Lecture notes: redesigning a small helical binder, one mutant at a time

The target is the DUF4913 domain-containing protein from Nocardioidaceae.

Target sequence: MDPYGGYEATEESSSGPFQRDDLPGAVNWNLLLADEADYEWHDLDRWVKWLKTSHGLSPSIVPPFYYLHDELVWELSALHTHWLSCYHQTASPSAPIAWRRDFEDTKHRLRDWVAISGTRLDRDRPTRVTFWPGETPVVQPAEITIQDRDGHFEEFVRQDVQRRRRIEASVNSPLVG

Starting binder sequence: SEAQKLFLRAAILFALYKEGEIRGLSKEEIIQILEEIREKIRKELGEDSPMFQAVSEMLEEIQ

The predicted pose of the binder on its target:
Amino acid sequence: MDPYGGYEATEESSSGPFQRDDLPGAVNWNLLLADEADYEWHDLDRWVKWLKTSHGLSPSIVPPFYYLHDELVWELSALHTHWLSCYHQTASPSAPIAWRRDFEDTKHRLRDWVAISGTRLDRDRPTRVTFWPGETPVVQPAEITIQDRDGHFEEFVRQDVQRRRRIEASVNSPLVG
Amino acid sequence: SEAQKLFLRAAILFALYKEGEIRGLSKEEIIQILEEIREKIRKELGEDSPMFQAVSEMLEEIQ
């Protein structure tokens, strides 16, 4: 049996930017090793760009600096893996319909989260934090203007990956075989 | 080794916790994940292993 994999291996690292041979698991961004984080950030960003473009989504739903906001990352990451599952070759014919319904719900939550953050097309502001009586208020960072979104994204990923790589290298270095 | 990967994940999780960089997890969820990792390390390497002891120290510090 000739595995189609001949061509798939040639083009495939993913037989298109969004196809996988197996079903994706949920991504817990707090547990990713350095090389995994490098892959997952780029995979997510590629998909988010496709989603934004293919559906005409405004920055009020998918802002360019979404990766600076945990709530946006978790929503978009979950939507992404859900999409991969629902459009996988093994999915039932009804799975894409369910995804479309869940996408509508996600858009409403994204809009609400973006409103709280105040993030915009050319600048970013931290997500607003509520303080209950008796809590010590934390000073919020100032709004940032960002001129080169893709460059900023690459530097963000580089810093995150390097942090993970340093942690991996520093922890019980003799334990690494 | 699976225990070695799990230990690296625990180290990353704990470092992010100490830096205030955890994404979307409560302290209780962090503790639960570290406990699960520690149990898997125990099953593979035992309680005497340096990795088990290191994760135990992480758990003591976070609590």

Nobody measured binding here: the structures, and the effects described for each change, all come from a structure prediction model.

Mutant 1. The first mutant carried two changes in the binder, leucine 8 to aspartate and methionine 51 to phenylalanine. It was predicted to bind far worse than the starting design, which stayed the incumbent. Leu8, in the first helix, had rested against the target's Glu168, while Met51, in the third helix, had no steady contact with the target. With both changes in place the model no longer settled on a trustworthy placement of the binder, so no new contacts can be read. Aspartate gives up leucine's nonpolar bulk, but the pair was never separated, and the blame cannot be assigned.

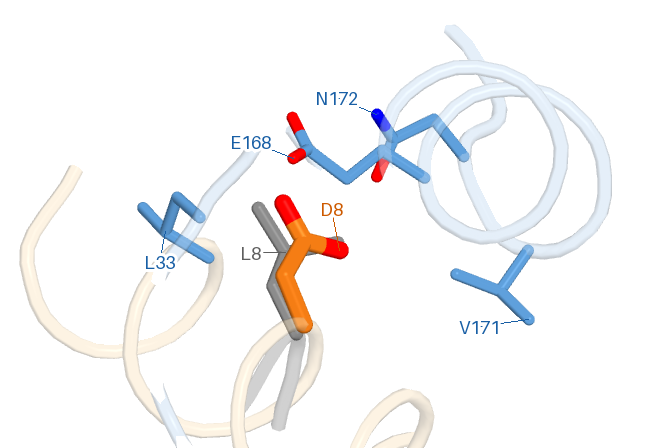
Close-up of leucine 8 to aspartate, with the old side chain gray, the new one orange, and target residues Leu33, Glu168, Val171 and Asn172 blue. Here and below, any dashes link polar atoms that lie close in one sampled model; the text goes by what most predictions agree on, which may be fewer bonds.

Mutant 2. Next came leucine 13 to tyrosine with methionine 51 to isoleucine. The modelled interaction became much weaker, and the incumbent stood. Leu13, in helix 1, had packed against the target's Leu31; Met51 again started without a steady contact. The model lost its confident placement here too. Tyrosine is larger than leucine and carries a polar hydroxyl, which may suit the spot beside Leu31 poorly, though the change at 51 could also have contributed.

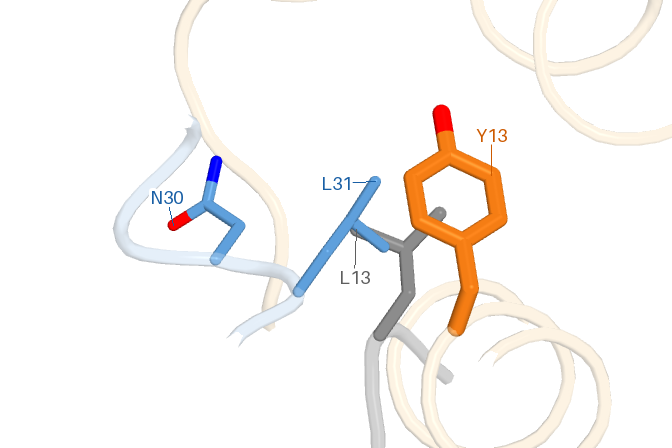
Close-up of leucine 13 to tyrosine beside target residues Asn30 and Leu31.

Mutant 3. This mutant combined leucine 8 to asparagine with isoleucine 33 to valine. Together they were predicted to diminish binding, so the incumbent was kept. Asn8 still touched the target's Glu168 and added hydrogen bonds to Glu168 and Asn172. Val33, in helix 2, kept the contact with the target's Leu31 that Ile33 had made. Nearby, the binder's Lys5 gained packing on Leu33, and Ile12 exchanged its contact with Glu168 for one with Arg164. On paper this looks like a fair trade, and the contacts do not explain the loss.

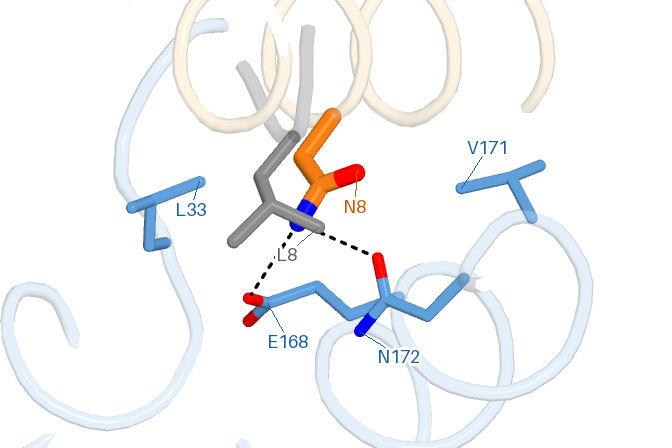
Close-up of leucine 8 to asparagine, with target residues Leu33, Glu168, Val171 and Asn172.

Mutant 4. Leucine 8 to arginine was paired with isoleucine 12 to leucine. Predicted binding was far worse, and the incumbent remained. Arg8 formed a salt bridge with the target's Glu168, just as opposite charges should, and also packed on Leu33. Ile12 had packed on the target's Leu33, Ile167 and Glu168; Leu12 touched Leu31 and Ile167 instead. Further along the binder, Leu16 lost Arg163, Leu25 lost Asn30, and the backbone of Arg23 lost its hydrogen bond to Trp74. These scattered losses probably outweighed the new salt bridge.

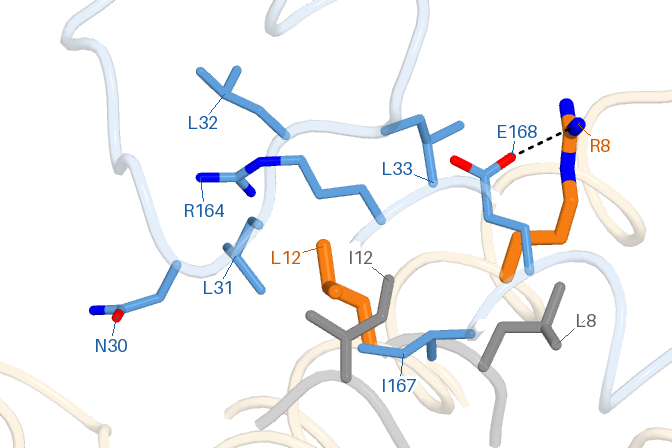
Close-up of leucine 8 to arginine and isoleucine 12 to leucine, with target residues Asn30, Leu31, Leu32, Leu33, Arg164, Ile167 and Glu168.

Mutant 5. Here phenylalanine 7 became alanine and arginine 23 became glutamine. The mutant was predicted to bind worse, leaving the incumbent in place. Phe7, in helix 1, had packed on the target's Val171 and Leu175, and Ala7 held no steady contact, presumably because its side chain is too small to reach them. Arg23, in the loop after helix 1, had paired its charge with the target's Asp70, packed on Trp41, Asp70 and Trp74, and hydrogen-bonded through its backbone to Asn30 and Trp74. Gln23 kept only Asp70, by a hydrogen bond and packing. The two losses came together, so their shares are unknown.

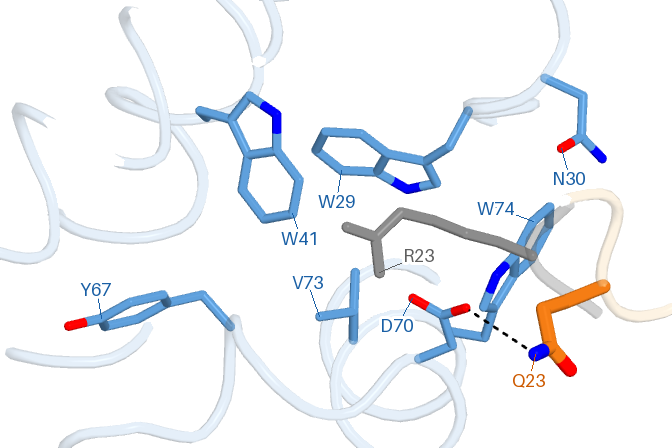
Close-up of arginine 23 to glutamine, with target residues Trp29, Asn30, Trp41, Tyr67, Asp70, Val73 and Trp74.

Mutant 6. The changes were glutamate 19 to lysine and methionine 51 to phenylalanine. The model expected a large drop in binding, and the incumbent was unchanged. Glu19, near the end of helix 1, had formed a salt bridge with the target's Arg163. Lysine carries the same positive charge as that arginine, so the attraction would be lost, and Lys19 indeed had no steady contact. Phe51 did gain packing on the target's Leu175, but Arg23 of the binder lost its contacts with Trp74. The size of the drop cannot be pinned on either change alone.

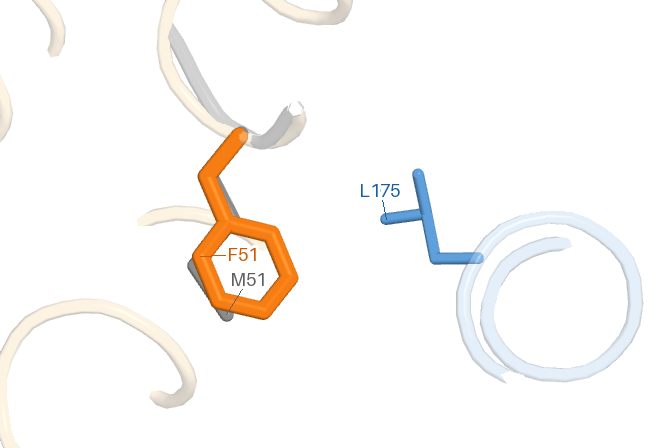
Close-up of methionine 51 to phenylalanine near target residue Leu175, with the old binder laid onto the new pose.

Mutant 7. Arginine 23 to glutamine returned, this time with isoleucine 41 to leucine. The modelled interaction got weaker, so the incumbent held. Residue 41, in helix 2, had no steady contact with the target before or after. Gln23 kept its backbone hydrogen bond to the target's Asn30, packed on Asp70 and Trp74, and hydrogen-bonded to Trp74. What it could not keep was the salt bridge with Asp70, because glutamine is uncharged. That is a likely reason for the decline, though the companion change was not tested alone.

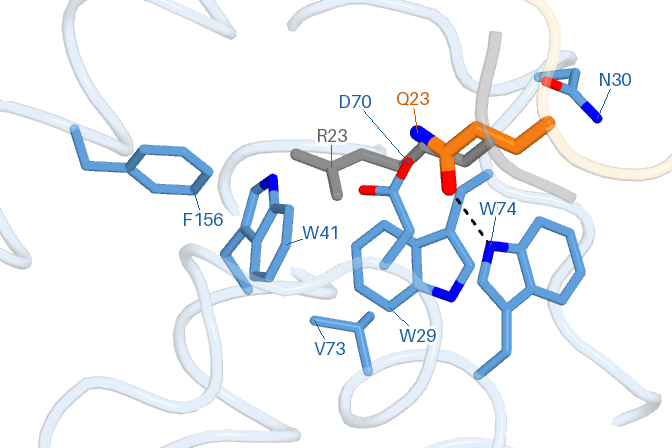
Close-up of arginine 23 to glutamine, with target residues Trp29, Asn30, Trp41, Asp70, Val73, Trp74 and Phe156.

Mutant 8. Two helix 1 changes were made, glutamine 4 to arginine and leucine 16 to phenylalanine. This mutant was predicted to bind better and became the new incumbent. Gln4 had only grazed the target's Gly177, whereas Arg4 hydrogen-bonded to Asn172. Leu16 had packed on Asn30 and Arg163; Phe16 covered both and reached Arg164 as well. The gain came despite Arg23 losing its contacts with Trp74. Phenylalanine's larger nonpolar surface may have helped, but the credit belongs to the pair.

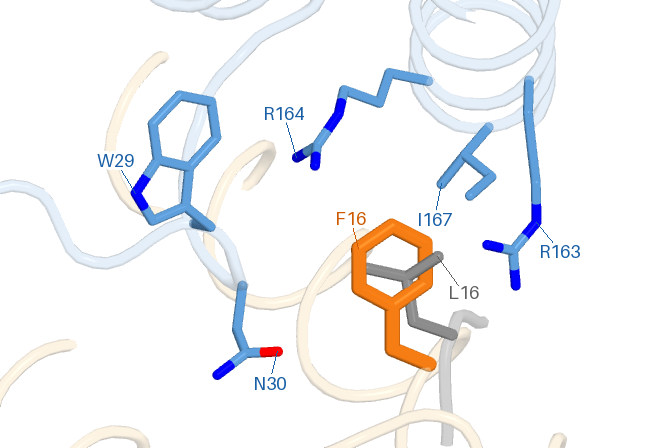
Close-up of leucine 16 to phenylalanine, with target residues Trp29, Asn30, Arg163, Arg164 and Ile167.

Mutant 9. A single change, glutamate 21 to aspartate, was made in the loop after helix 1. It was predicted to boost binding, and the mutant took over as incumbent. Both side chains are negative, and both formed a salt bridge with the target's Arg163. The shorter Asp21 also packed against that arginine, and this closer contact may account for the gain.

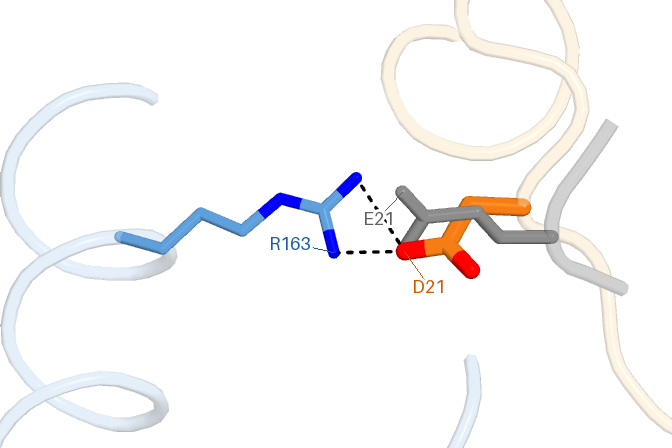
Close-up of glutamate 21 to aspartate beside target residue Arg163.

Mutant 10. Alanine 11 to arginine was combined with phenylalanine 16 to aspartate. Binding was predicted to be far worse, and the incumbent stayed. Ala11 had packed on the target's Val171; Arg11 made a hydrogen bond to Ser170 instead. Phe16 had by then covered Asn30, Arg163, Arg164 and Ile167, while Asp16 kept a hydrogen bond to Asn30 and a salt bridge with Arg163. Three other binder contacts vanished: Arg4 with Asn172, Phe7 with Val171, and Asp21's salt bridge with Arg163. Small, charged aspartate probably could not replace the nonpolar cover of phenylalanine, though Arg11 may share the blame.

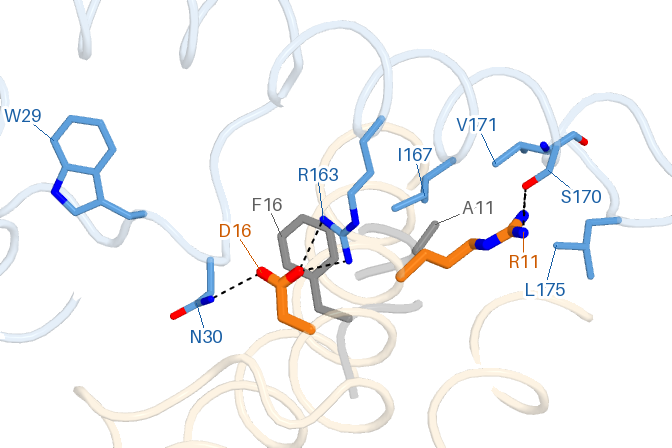
Close-up of alanine 11 to arginine and phenylalanine 16 to aspartate, with target residues Trp29, Asn30, Arg163, Ile167, Ser170, Val171 and Leu175.

Mutant 11. Alanine 15 to isoleucine was tried alone in helix 1. Predicted strength was essentially unchanged, so the incumbent was retained. Both side chains packed on the target's Ile167. The extra nonpolar bulk touched no additional target residue, which fits the flat result.

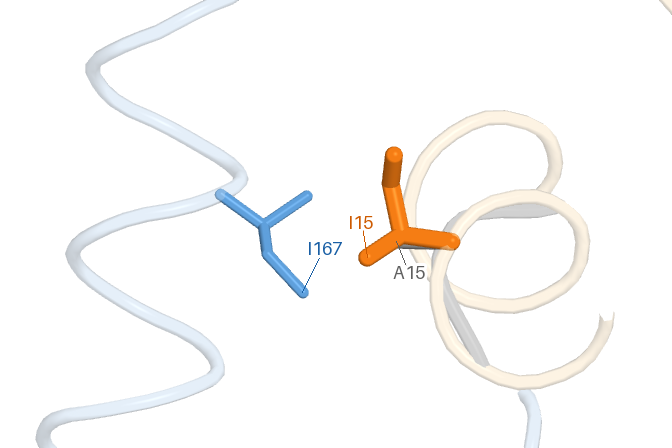
Close-up of alanine 15 to isoleucine beside target residue Ile167.

Mutant 12. Isoleucine 12 to tyrosine was joined by isoleucine 22 to threonine. The pair was predicted to weaken binding severely, and the incumbent survived. Ile12 had packed on the target's Leu33, Ile167 and Glu168, and Ile22, in the loop, on Asn30. The model gave no reliable placement for the mutant, so the fate of these contacts is unknown. Tyrosine's added size and polarity may not suit the space Ile12 filled, but Thr22 cannot be excluded as a cause.

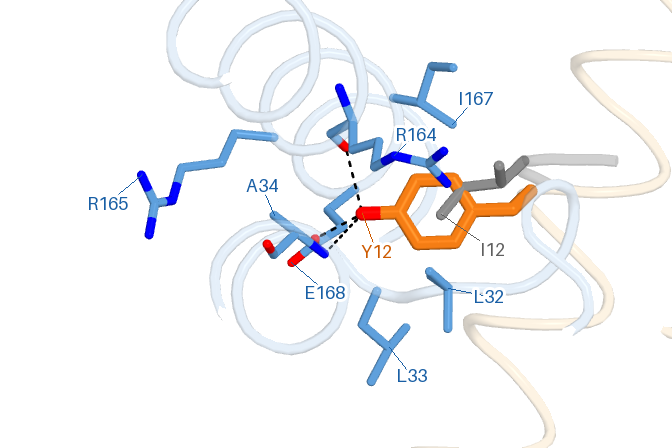
Close-up of isoleucine 12 to tyrosine, with target residues Leu32, Leu33, Ala34, Arg164, Arg165, Ile167 and Glu168.

Mutant 13. Glutamate 19 to proline was made on its own. It was predicted to bind worse, and the incumbent was kept. Glu19's salt bridge with the target's Arg163 disappeared, leaving Pro19 with only a glancing touch, and Leu25 of the binder lost Asn30. Proline has no charge to offer Arg163, a probable reason for the decline.

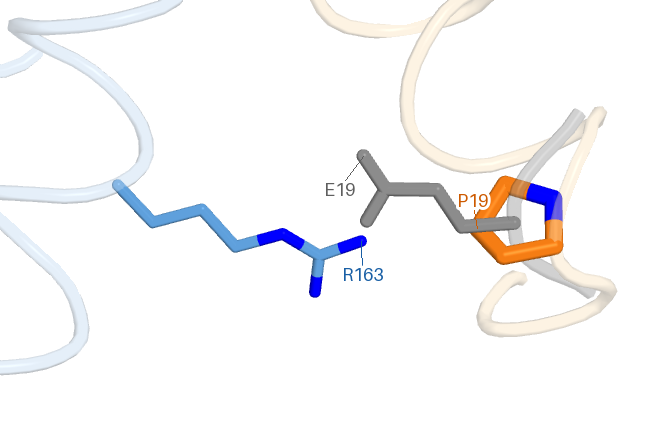
Close-up of glutamate 19 to proline beside target residue Arg163.

Mutant 14. Two loop changes came together, aspartate 21 to serine and glycine 24 to methionine. The modelled interaction got stronger, and this mutant became the incumbent. Ser21 gave up the salt bridge with the target's Arg163 and made only slight contact with Asp70 and Arg163. Gly24 had no steady contact, but Met24 packed on Asp70, Glu71 and Trp74, and the binder's Leu25 also gained Trp74. Methionine's long nonpolar side chain offers far more surface than glycine, which may have more than repaid the lost charge pair.

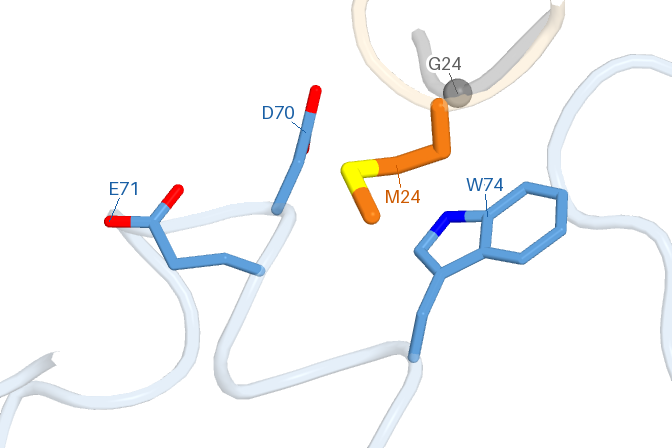
Close-up of glycine 24 to methionine, with target residues Asp70, Glu71 and Trp74.

Mutant 15. Arginine 4 to glutamine was paired with leucine 8 to glutamate. The model saw no real difference, and the incumbent stayed. Gln4 kept the hydrogen bond to the target's Asn172. Glu8 sat near the like-charged Glu168, normally unfavorable, yet it packed on Glu168 and Asn172 and hydrogen-bonded to Asn172. Those new contacts may have offset the repulsion.

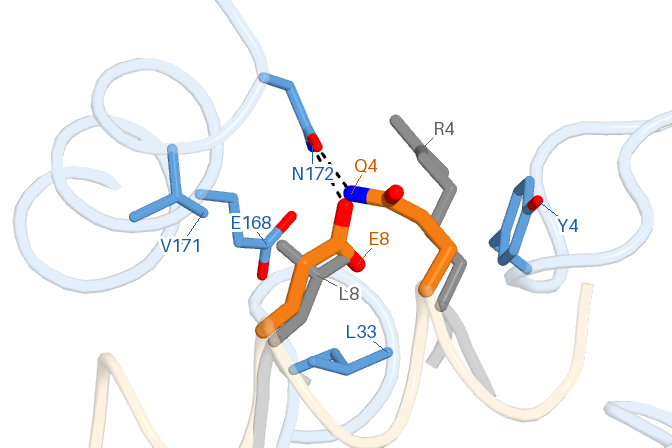
Close-up of arginine 4 to glutamine and leucine 8 to glutamate, with target residues Tyr4, Leu33, Glu168, Val171 and Asn172.

Mutant 16. Leucine 8 to valine was combined with phenylalanine 16 to serine. Predicted binding got worse, and the incumbent was not displaced. Val8 still packed on the target's Glu168 and added Leu33. Ser16 kept a hydrogen bond to Arg163 but lost the packing of Phe16 on Asn30, Arg163, Arg164 and Ile167. Serine is probably too small to cover that patch, and small gains by Ile12 on Arg164 and Leu13 on Asn30 did not compensate.

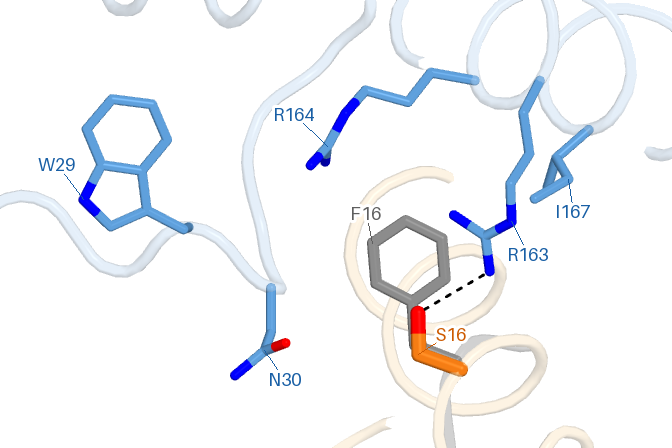
Close-up of phenylalanine 16 to serine, with target residues Trp29, Asn30, Arg163, Arg164 and Ile167.

Mutant 17. Phenylalanine 7 to tyrosine was made with leucine 8 to alanine. Predicted binding was about level with the incumbent, which was retained. Tyr7 kept Phe7's packing on the target's Val171 and added Leu175, as its retained aromatic ring might allow. Ala8 made only faint contact with Leu33, Glu168 and Val171. Ile12 gained Arg164, while Ala11 lost Val171 and Phe16 lost Ile167, so gains and losses roughly balanced.

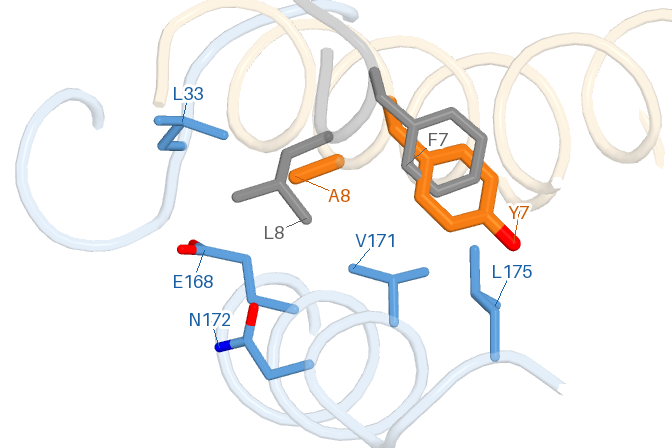
Close-up of phenylalanine 7 to tyrosine and leucine 8 to alanine, with target residues Leu33, Glu168, Val171, Asn172 and Leu175.

The overall best was mutant 14, predicted to bind far better than the starting design. It differs from the start by Arg4, Phe16, Ser21 and Met24.

Final binder sequence: SEARKLFLRAAILFAFYKEGSIRMLSKEEIIQILEEIREKIRKELGEDSPMFQAVSEMLEEIQ

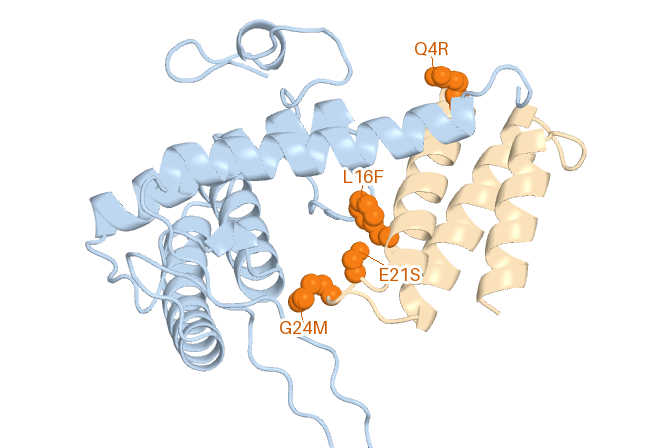
The whole final complex, with the target pale blue, the binder pale orange, and the side chains that differ from the start shown as orange spheres.

What does this target want from a binder? The predictions favor a first helix with a nonpolar face. An aromatic residue at 7 suits the target's Val171, and phenylalanine at 16 suits the patch of Asn30, Arg163, Arg164 and Ile167; small or charged replacements there appeared only in weaker mutants. Isoleucine at 12 and leucine at 13 are best left alone, since every mutant that changed them fell far behind, always with a second change present. Position 15 accepts alanine or isoleucine.

Charge matters at the edges. The predictions favor glutamate at 19, facing the target's Arg163, and arginine at 23, facing its acidic Asp70 and Glu71; in the final model Arg23 pairs with Glu71. Lysine or proline at 19, and glutamine at 23, are to be avoided. At 21 a negative charge is useful but not essential, because serine there accompanied a gain once methionine filled position 24. A long nonpolar side chain at 24 appears to suit Asp70, Glu71 and Trp74.

Other positions teach caution. Position 4 can reach Asn172 with either arginine or glutamine. Position 8 tolerated glutamate and alanine in paired mutants, yet arginine, with its textbook salt bridge, appeared in a much weaker one, so a single attractive contact is no guarantee. Every mutant altered at Met51 did far worse, always alongside another change; leaving it alone is the prudent choice, even though it had no steady contact with the target.